# Substitutions in a minibinder against a cupin family protein

The target is a quercetin dioxygenase-like cupin family protein.

Target sequence: MNHPAPSLSDYLPARIAGTAGIPWIPMSAQKSWKPLRFFADDRGFVELLRMEPGAVMPLHRHTGEIHAFNLAGQRQLCTGEIIGPGDYVYEPNGNRDWWKVVGDEPMTALVIVMGTVEFVGPGDVVRARASASTQLEAYRSYCAEHGLAVLDLVD

Starting binder sequence: GDEQFEEFLELLKEFAEKVKDNEELAEIIEELIEEFIKAKKKLDGKPNSREMWVDFMKEQFEFLEDDYPEFDFSKFFEVLNQ

Backbone model:
């Protein structure tokens, strides 16, 4: 019984292999991000996150799971763990978290956000949301303001 | 240290009693007391524990200043900045 050999045309090309054409977008003086992917239907988004020493990621909760992989620098989780280069953090659906950059070096991480991030204040008041749609609009607006090409990062 | 934590906790308890007629704010402060004790317990024995709970509370009180501008929160920041 003969099976035909797979054709090279049966392979799909990789989607977006490099980040050189994607800007670092400031969120504040100490925080910036670089989008890598926006999933359809607000299912989530993927980013590089960069934060300066001492910067705080304020109290937030997640409507879906989070996968984070530290690339540089260190951050300390609200439960006390110090996360450094090469460390992976999984946050289950519904997790509430806050953390800060520790040490003297900027922190950079790859972050895969499923669902929405809700920043909350006292009394569990939602102050802001980050979703695929809000982050895509921020990316497009930043590019328009700075005369940059908008890459096709939407799934 | 422990002295700063106990001083801040005492301020929270005093403030909760002071604002007991403002049911919304009083409930928020009581919840912060619970979270503050939990945070200290989780961080006990960990590196940077004091800096972590101090930074957390600074953020919470910055939001409270925005939401309740008629109240004076300056003494909380004095203790946090020790």
């Amino acid at each position: 019984m003969n099976h035909p050999a797979p054709s090279l045309s049966d392979y799909l090309p990789a989607r977006i292999a490099g980040t050189a054409g994607i800007p670092w977008i400031p969120m504040s003086a100490q925080k910036s991000w670089k989008p890598l992917r926006f999933f359809a239907d607000d299912r989530g988004f993927v980013e590089l996150l960069r934060m300066e020493p001492g910067a705080v990621m304020p109290l937030h909760r997640h409507t879906g799971e989070i996968h984070a992989f530290n690339l540089a620098g260190q951050r300390q989780l609200c439960t006390g763990e110090i996360i450094g280069p090469g460390d992976y953090v999984y946050e289950p659906n519904g997790n509430r978290d806050w953390w800060k950059v520790v040490g003297d070096e900027p922190m950079t991480a790859l972050v895969i956000v499923m669902g929405t991030v809700e920043f909350v204040g006292p009394g569990d008041v939602v102050r802001a949301r980050a979703s695929a749609s809000t982050q895509l609009e921020a990316y497009r607006s930043y590019c328009a303001e700075h005369g940059l090409a908008v890459l096709d990062l939407v799934d | 240290g422990d002295e700063q934590f106990e001083e801040f906790l005492e301020l929270l308890k005093e403030f909760a009693e002071k604002v007991k007629d403002n049911e919304e704010l009083a409930e928020i402060i009581e919840e912060l007391i619970e979270e503050f004790i939990k945070a200290k317990k989780k961080l006990d024995g960990k590196p940077n524990s004091r800096e972590m709970w101090v930074d957390f509370m600074k953020e919470q009180f910055e939001f409270l200043e925005d939401d309740y501008p008629e109240f004076d929160f300056s003494k909380f920041f004095e203790v946090l900045n020790q």

All structures and outcomes here are computed predictions, and none has been checked by experiment.

Step 1. The combination E35D/K46E/E59D weakens the predicted interaction with the target. In the starting binder, loop residue K46 hydrogen-bonds to the backbone of target T79 and rests against target G80. Glutamate keeps the packing but loses the bond, as expected of a side chain that cannot donate one. Binder positions 35 (helix 2) and 59 (helix 3) only graze the target before and after. The lost bond is a plausible cause, although the substitutions are not tested separately. The starting design remains the current lead.

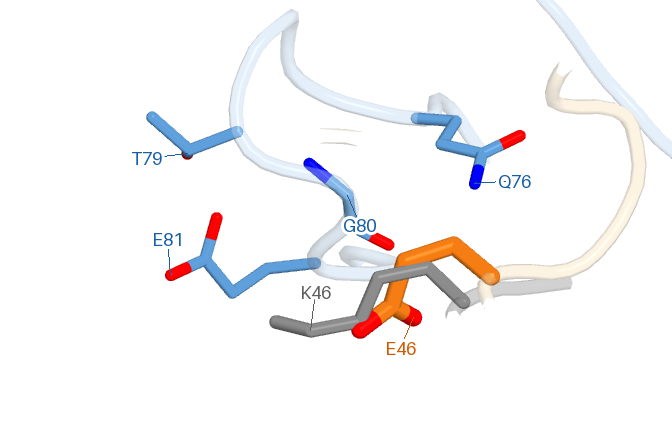
K46E is shown near target Q76, T79, G80 and E81, with the old side chain gray, the new one orange and target residues blue. Throughout, dashed lines are the polar contacts of just the one model drawn; the text goes by what most predictions agree on, which may be fewer bonds.

Step 2. The E31K form of the binder is predicted to grip the target more tightly. E31, in helix 2, lies at the fringe of target G123, and the lysine makes no lasting contact in this model. The contacts therefore do not explain the gain, though the charge reversal may act at longer range. E31K is carried forward.

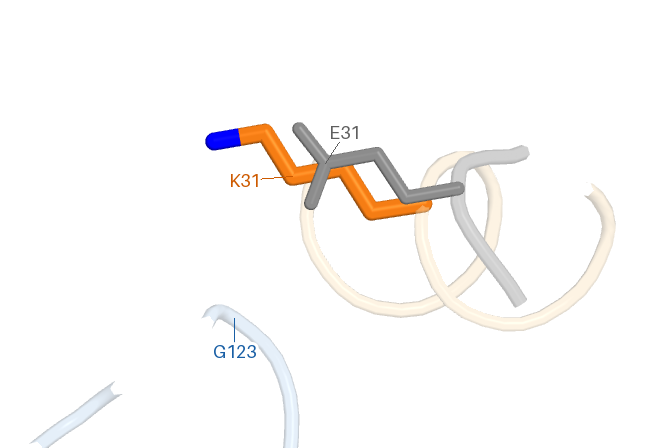
E31K is shown with target G123.

Step 3. W53M/F63Y/F73Y improves predicted binding. In binder helix 3, Y63 covers target G121, P122 and R127 as the phenylalanine did, while M53 gives up a marginal contact with target W98. Position 73, in helix 4, stays off the interface. Elsewhere, binder I28 gains target G123, binder L43 gains target C78, and binder E59 shifts from target V56 to P58, while binder Q60 leaves target P122. The benefit may come from this adjusted fit, but no single substitution can be credited. All three enter the current lead.

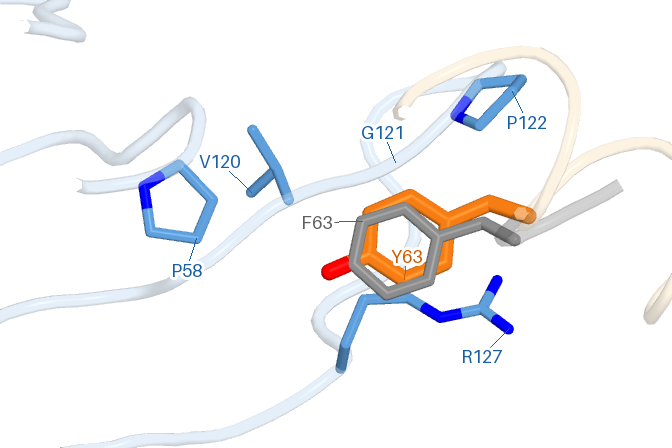
F63Y is shown with target P58, V120, G121, P122 and R127.

Step 4. Variant K42T gives about the same predicted affinity as the current lead. Either side chain at this helix 2 position lies against target T79, which suggests that the contact needs neither the length nor the charge of lysine. Binder L32 picks up target P122, and binder L43 loses target C78. The substitution is not adopted here.

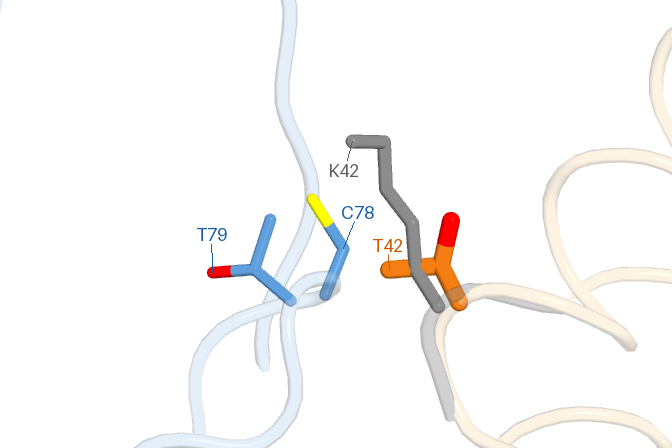
K42T is shown with target C78 and T79.

Step 5. Following E78A, predicted affinity stays near that of the current lead. Neither glutamate nor alanine at this helix 4 position holds a contact with the target, so removing the charge costs no direct interaction. The lead keeps E78.

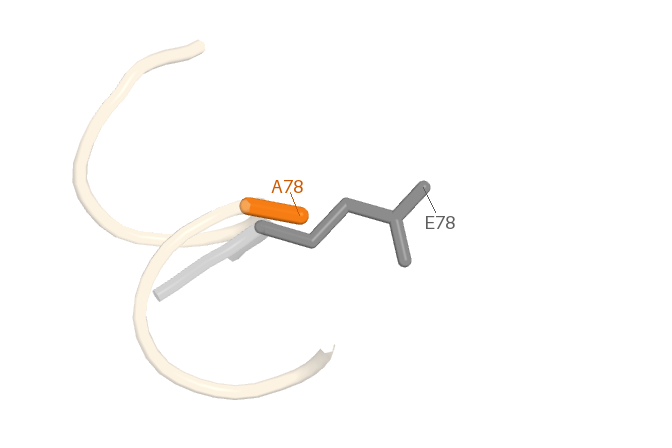
E78A is shown, with no target residue close enough to draw.

Step 6. The substitution V19N leaves the predicted interaction essentially alone. It exchanges a hydrophobic side chain for a polar one in binder helix 1, where neither engages the target. The current lead keeps V19.

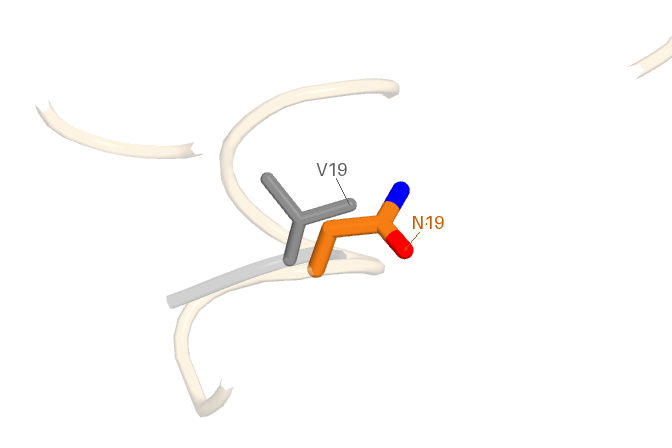
V19N is shown, with no target residue within drawing distance.

Step 7. The E70D form is predicted to grip the target about as tightly as the current lead. Aspartate keeps the charge on a shorter side chain, in a binder loop position that has no persistent target contact either way. It is not carried forward.

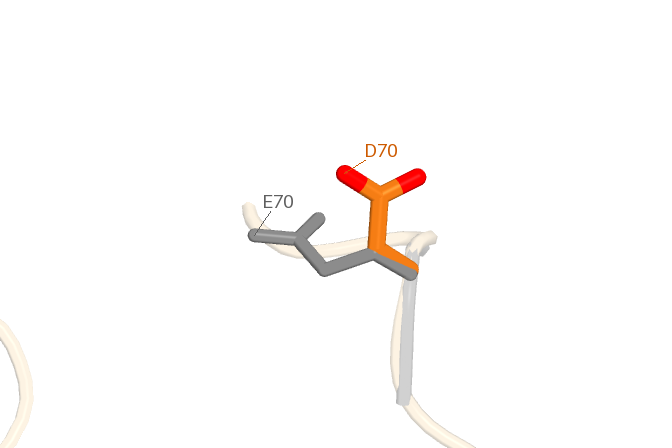
E70D is shown, with the target too distant to draw.

Step 8. I28V/E35Q/L43F/F56I greatly weakens predicted binding. In binder helix 2, E35 forms a salt bridge with target R96, whereas the neutral Q35 hydrogen-bonds to target D124. Binder L43 lies against target C78 and W98; the bulkier F43 keeps the cysteine but trades the tryptophan for target G80. Binder P47 also loses target I82. The smaller V28 (helix 2) and I56 (helix 3) retain their partners. The lost salt bridge and altered packing are likely contributors, but their shares cannot be separated. The current lead stands.

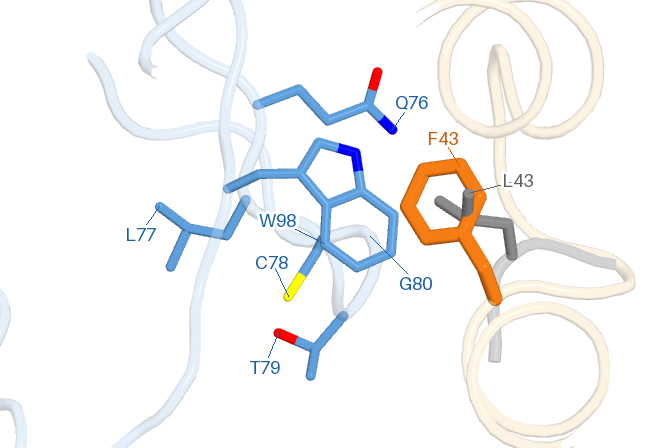
L43F is shown with target Q76, C78, T79, G80 and W98.

Step 9. Variant Y63Q is roughly level with the current lead in predicted affinity. Glutamine still lies against target P122 and R127 and adds a hydrogen bond to the arginine, but no longer reaches target G121. Binder Q60 loses its contact with that glycine and its hydrogen bond to the backbone of target V120, while binder L32 gains target P122. These changes may offset each other, and an aromatic ring appears not to be essential here. The lead keeps Y63.

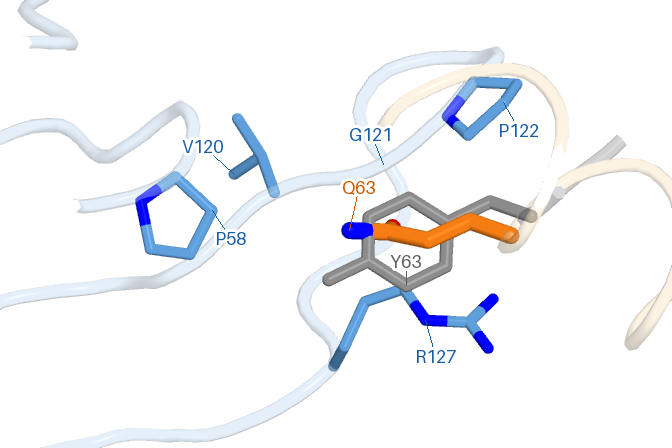
Y63Q is shown with target P58, V120, G121, P122 and R127.

Step 10. Following D55E/F56M/Y63F, predicted affinity falls below that of the current lead. All three lie in binder helix 3. E55 preserves the packing with target V56 and the salt bridge to target K100, and F63 keeps the partners of the tyrosine. The clearest change is at binder position 56, where phenylalanine spans target L59 and W98 but methionine reaches only the tryptophan. A broad, rigid ring may fill this hydrophobic patch better, though its effect is not isolated. The variant is set aside.

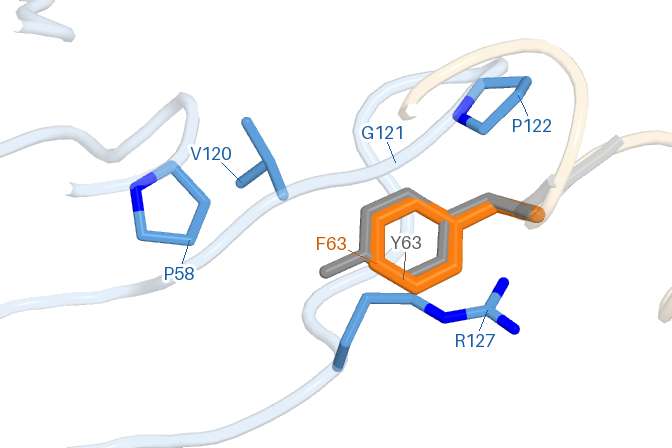
Y63F is shown with target P58, V120, G121, P122 and R127.

Step 11. The combination E51K/M52Y/E59Q sharply weakens the predicted interaction. The variant cannot be placed reliably on the target, so only the old contacts of these helix 3 residues offer clues. Binder E51 forms a salt bridge with target K100, which a lysine would be expected to repel. Binder M52 fits among target Q76, W98 and K100, where a rigid tyrosine may be too large. Binder E59 rests against target P58, and glutamine would keep its size without its charge. The current lead is unchanged.

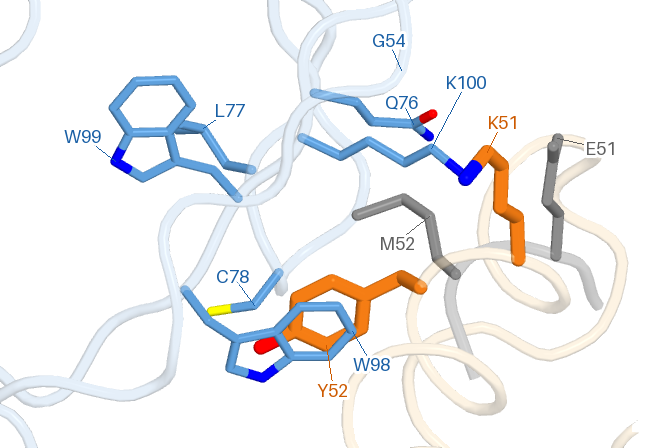
M52Y and E51K are shown with the variant laid onto the earlier design's pose, near target Q76, W98 and K100.

Step 12. The L43F/E51D/L64T form is predicted to grip the target far less tightly, and again no dependable bound arrangement emerges. In the current lead, binder L43 meets target C78 and W98, binder E51 pairs with target K100, and binder L64, in helix 3, covers target P122. Phenylalanine may crowd the first site, aspartate has less reach at the second, and threonine offers less hydrophobic surface at the third. L43F also features in the large loss of step 8, but neither step tests it alone. Nothing is carried forward.

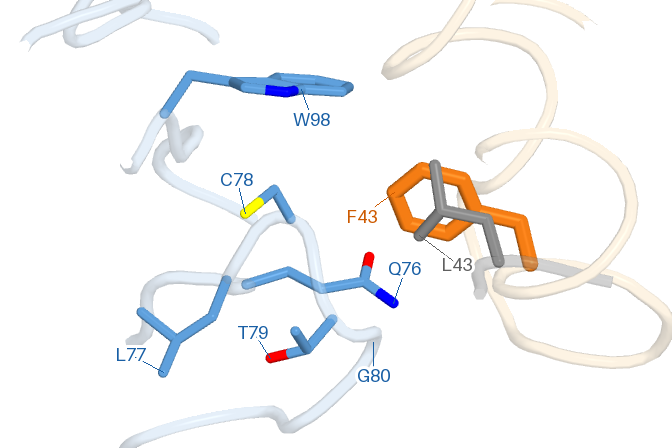
L43F is shown with target Q76, L77, C78, T79, G80 and W98.

Step 13. K46F/E59A/Y63H weakens predicted binding. Like the glutamate of step 1, binder F46 stays against target G80 but cannot hydrogen-bond to the backbone of target T79. Binder A59 no longer reaches target P58, while H63 keeps the partners of the tyrosine. Binder P47 also loses target I82, and binder Q60 loses target V120 and G121. Two very different replacements at position 46 lose the same bond, which hints that it matters, although both come with other changes. The current lead stands.

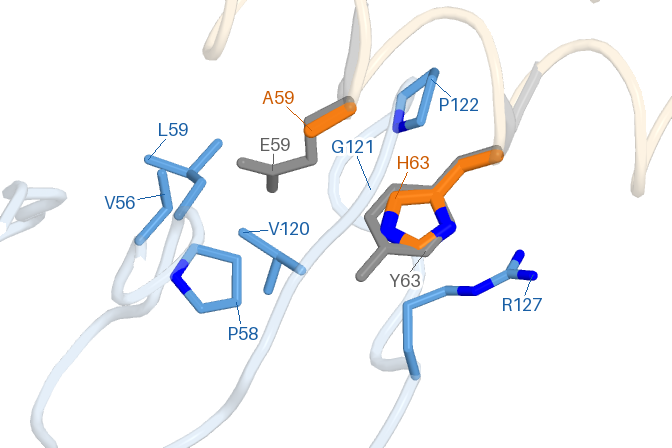
Y63H and E59A are shown with target V56, P58, G121, P122 and R127.

Step 14. Variant P47N/E51Q/E59V gives a large loss in predicted affinity. In the binder loop, N47 keeps the backbone hydrogen bond to target Q76 but lacks the proline's packing with target I82, and neighbouring N48 loses its own bond to target Q76. Proline restricts the backbone, so removing it may loosen this loop. Binder Q51 only brushes target K100, without the salt bridge, and V59 scarcely reaches target V56 and P58. Binder Q60 exchanges its bond to target V120 for contact with target P122. The cause is not isolated, and the variant is set aside.

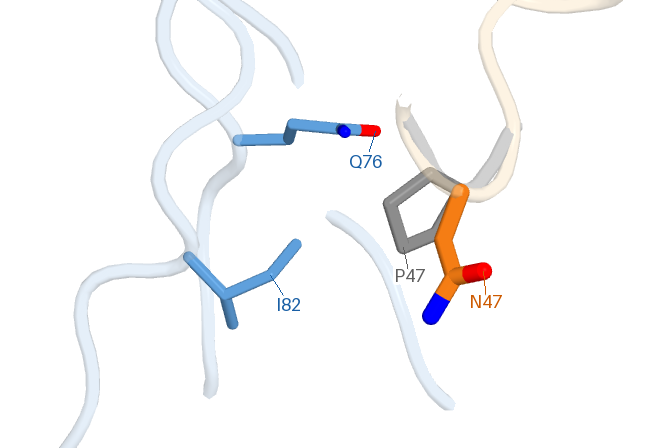
P47N is shown with target Q76 and I82.

Step 15. Following D21G/K42T/D55A/E59V, predicted affinity rises above that of the current lead. Binder V59 now sits against both target V56 and P58, a nonpolar surface that plausibly suits valine better than glutamate. Binder A55 gives up target V56 and the salt bridge to target K100, yet still touches that lysine. Binder T42 stays on target T79, and loop position 21 remains off the interface. The gain comes even though binder K38 approaches the like-charged target R96, binder L43 loses target C78, and binder Q60 trades target V120 and G121 for P122. E59V also appears in step 14, so any benefit from it depends on context or can be outweighed. All four substitutions are carried forward.

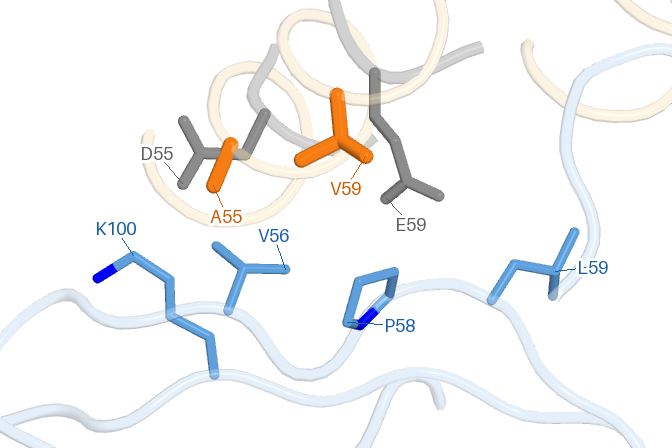
E59V and D55A are shown with target V56, P58, L59 and K100.

Step 16. The substitution V19N, now made in the new lead, again leaves the predicted interaction much as it was. The residue itself still makes no lasting target contact. Binder L32, E35 and Y63 gain contacts with target P122, L59 and P58, respectively, and binder Q60 loses target P122, with no clear net effect. The current lead keeps V19.

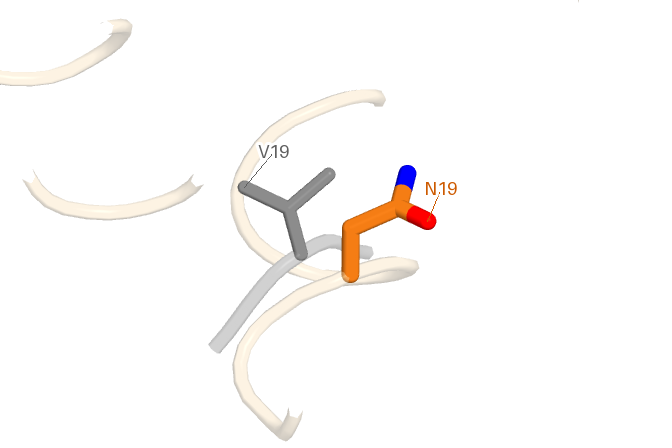
V19N is shown, with no target residue near enough to draw.

Step 17. The L43Y/N48A/Q60Y form is predicted to grip the target much less tightly. Binder L43 sits against target W98, whereas Y43 only skims it and target C78. Binder A48 lacks the amide that hydrogen-bonds to target Q76, while Y60 stays on target P122. Binder M52 gains target W99, but helix 2 appears to loosen: E35 loses its salt bridge to target R96, and T42 leaves target T79. A ring at position 43 may displace this helix, and the missing loop bond may add to the cost. The current lead stands.

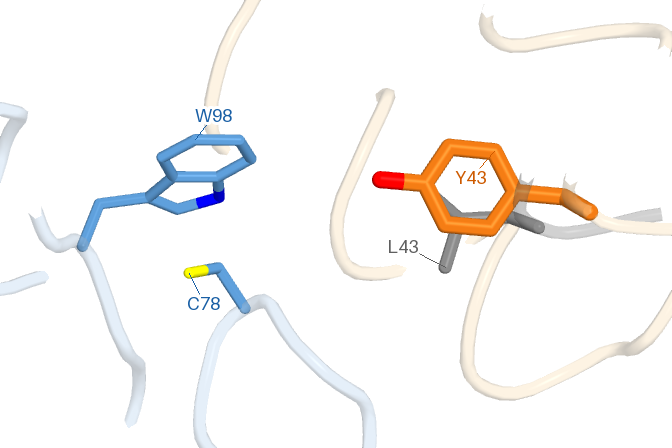
L43Y is shown with the old binder laid onto the new pose, beside target C78 and W98.

Step 18. E51D has little effect on predicted binding. In the current lead, binder E51 makes only glancing contact with target K100, and aspartate does the same. This does not establish that E51D is harmless in step 12, where the glutamate it replaces still forms a salt bridge. The lead keeps E51.

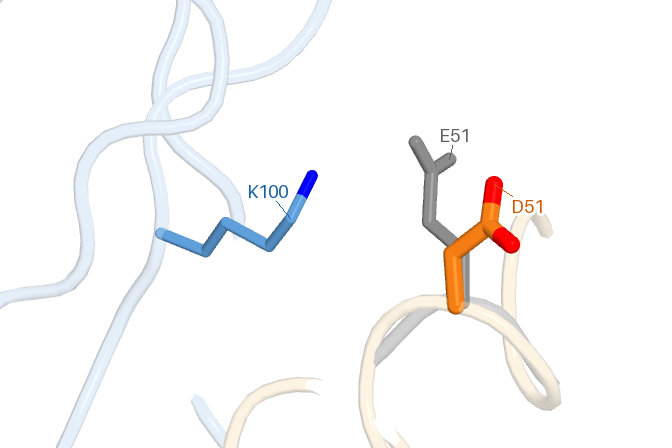
E51D is shown with target K100.

The best design overall comes from step 15 and is predicted to bind far better than the start, with a confidently modelled interface. It carries D21G/E31K/K42T/W53M/D55A/E59V/F63Y/F73Y.

Final binder sequence: GDEQFEEFLELLKEFAEKVKGNEELAEIIEKLIEEFIKAKKTLDGKPNSREMMVAFMKVQFEYLEDDYPEFDYSKFFEVLNQ

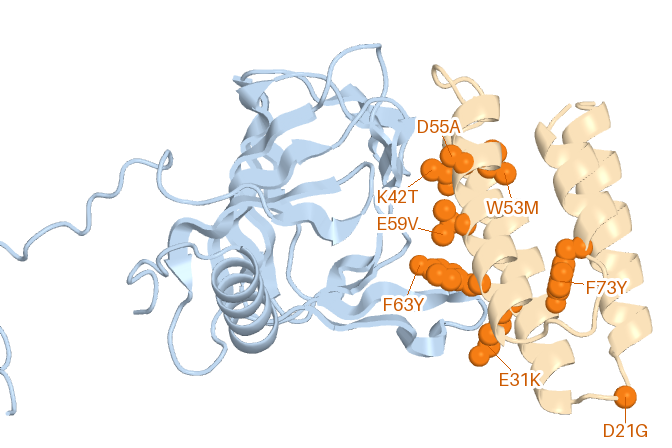
The final complex is shown with the target pale blue, the binder pale orange and side chains that differ from the start as orange spheres.

Against this target, the predictions favor a closely fitted hydrophobic centre. Binder L43, M52 and F56 gather around target W98, with F56 also covering target L59, and binder V59 extends the patch to target V56 and P58. Beside it, they favor a loop with a hydrogen-bond donor at 46 for the backbone of target T79, proline at 47 against target I82, and an amide at 48 for target Q76. Binder I28, Q60, Y63 and L64 surround target P122, and position 63 accepts glutamine about as well as tyrosine. Acidic residues at binder 35 and 67 pair with target R96 and R127, whereas the salt bridge from position 55 appears dispensable. Lysine in place of glutamate at 31 is the only gain traced to a single substitution.

The predictions disfavor variants with aromatic rings at binder 43 or 52, replacements for F56, changes to the K46, P47 and N48 loop, lysine at 51 or threonine at 64, though each of these cautions rests on combined substitutions. The changes tried at binder 19, 70 and 78, away from the interface, offer no predicted advantage.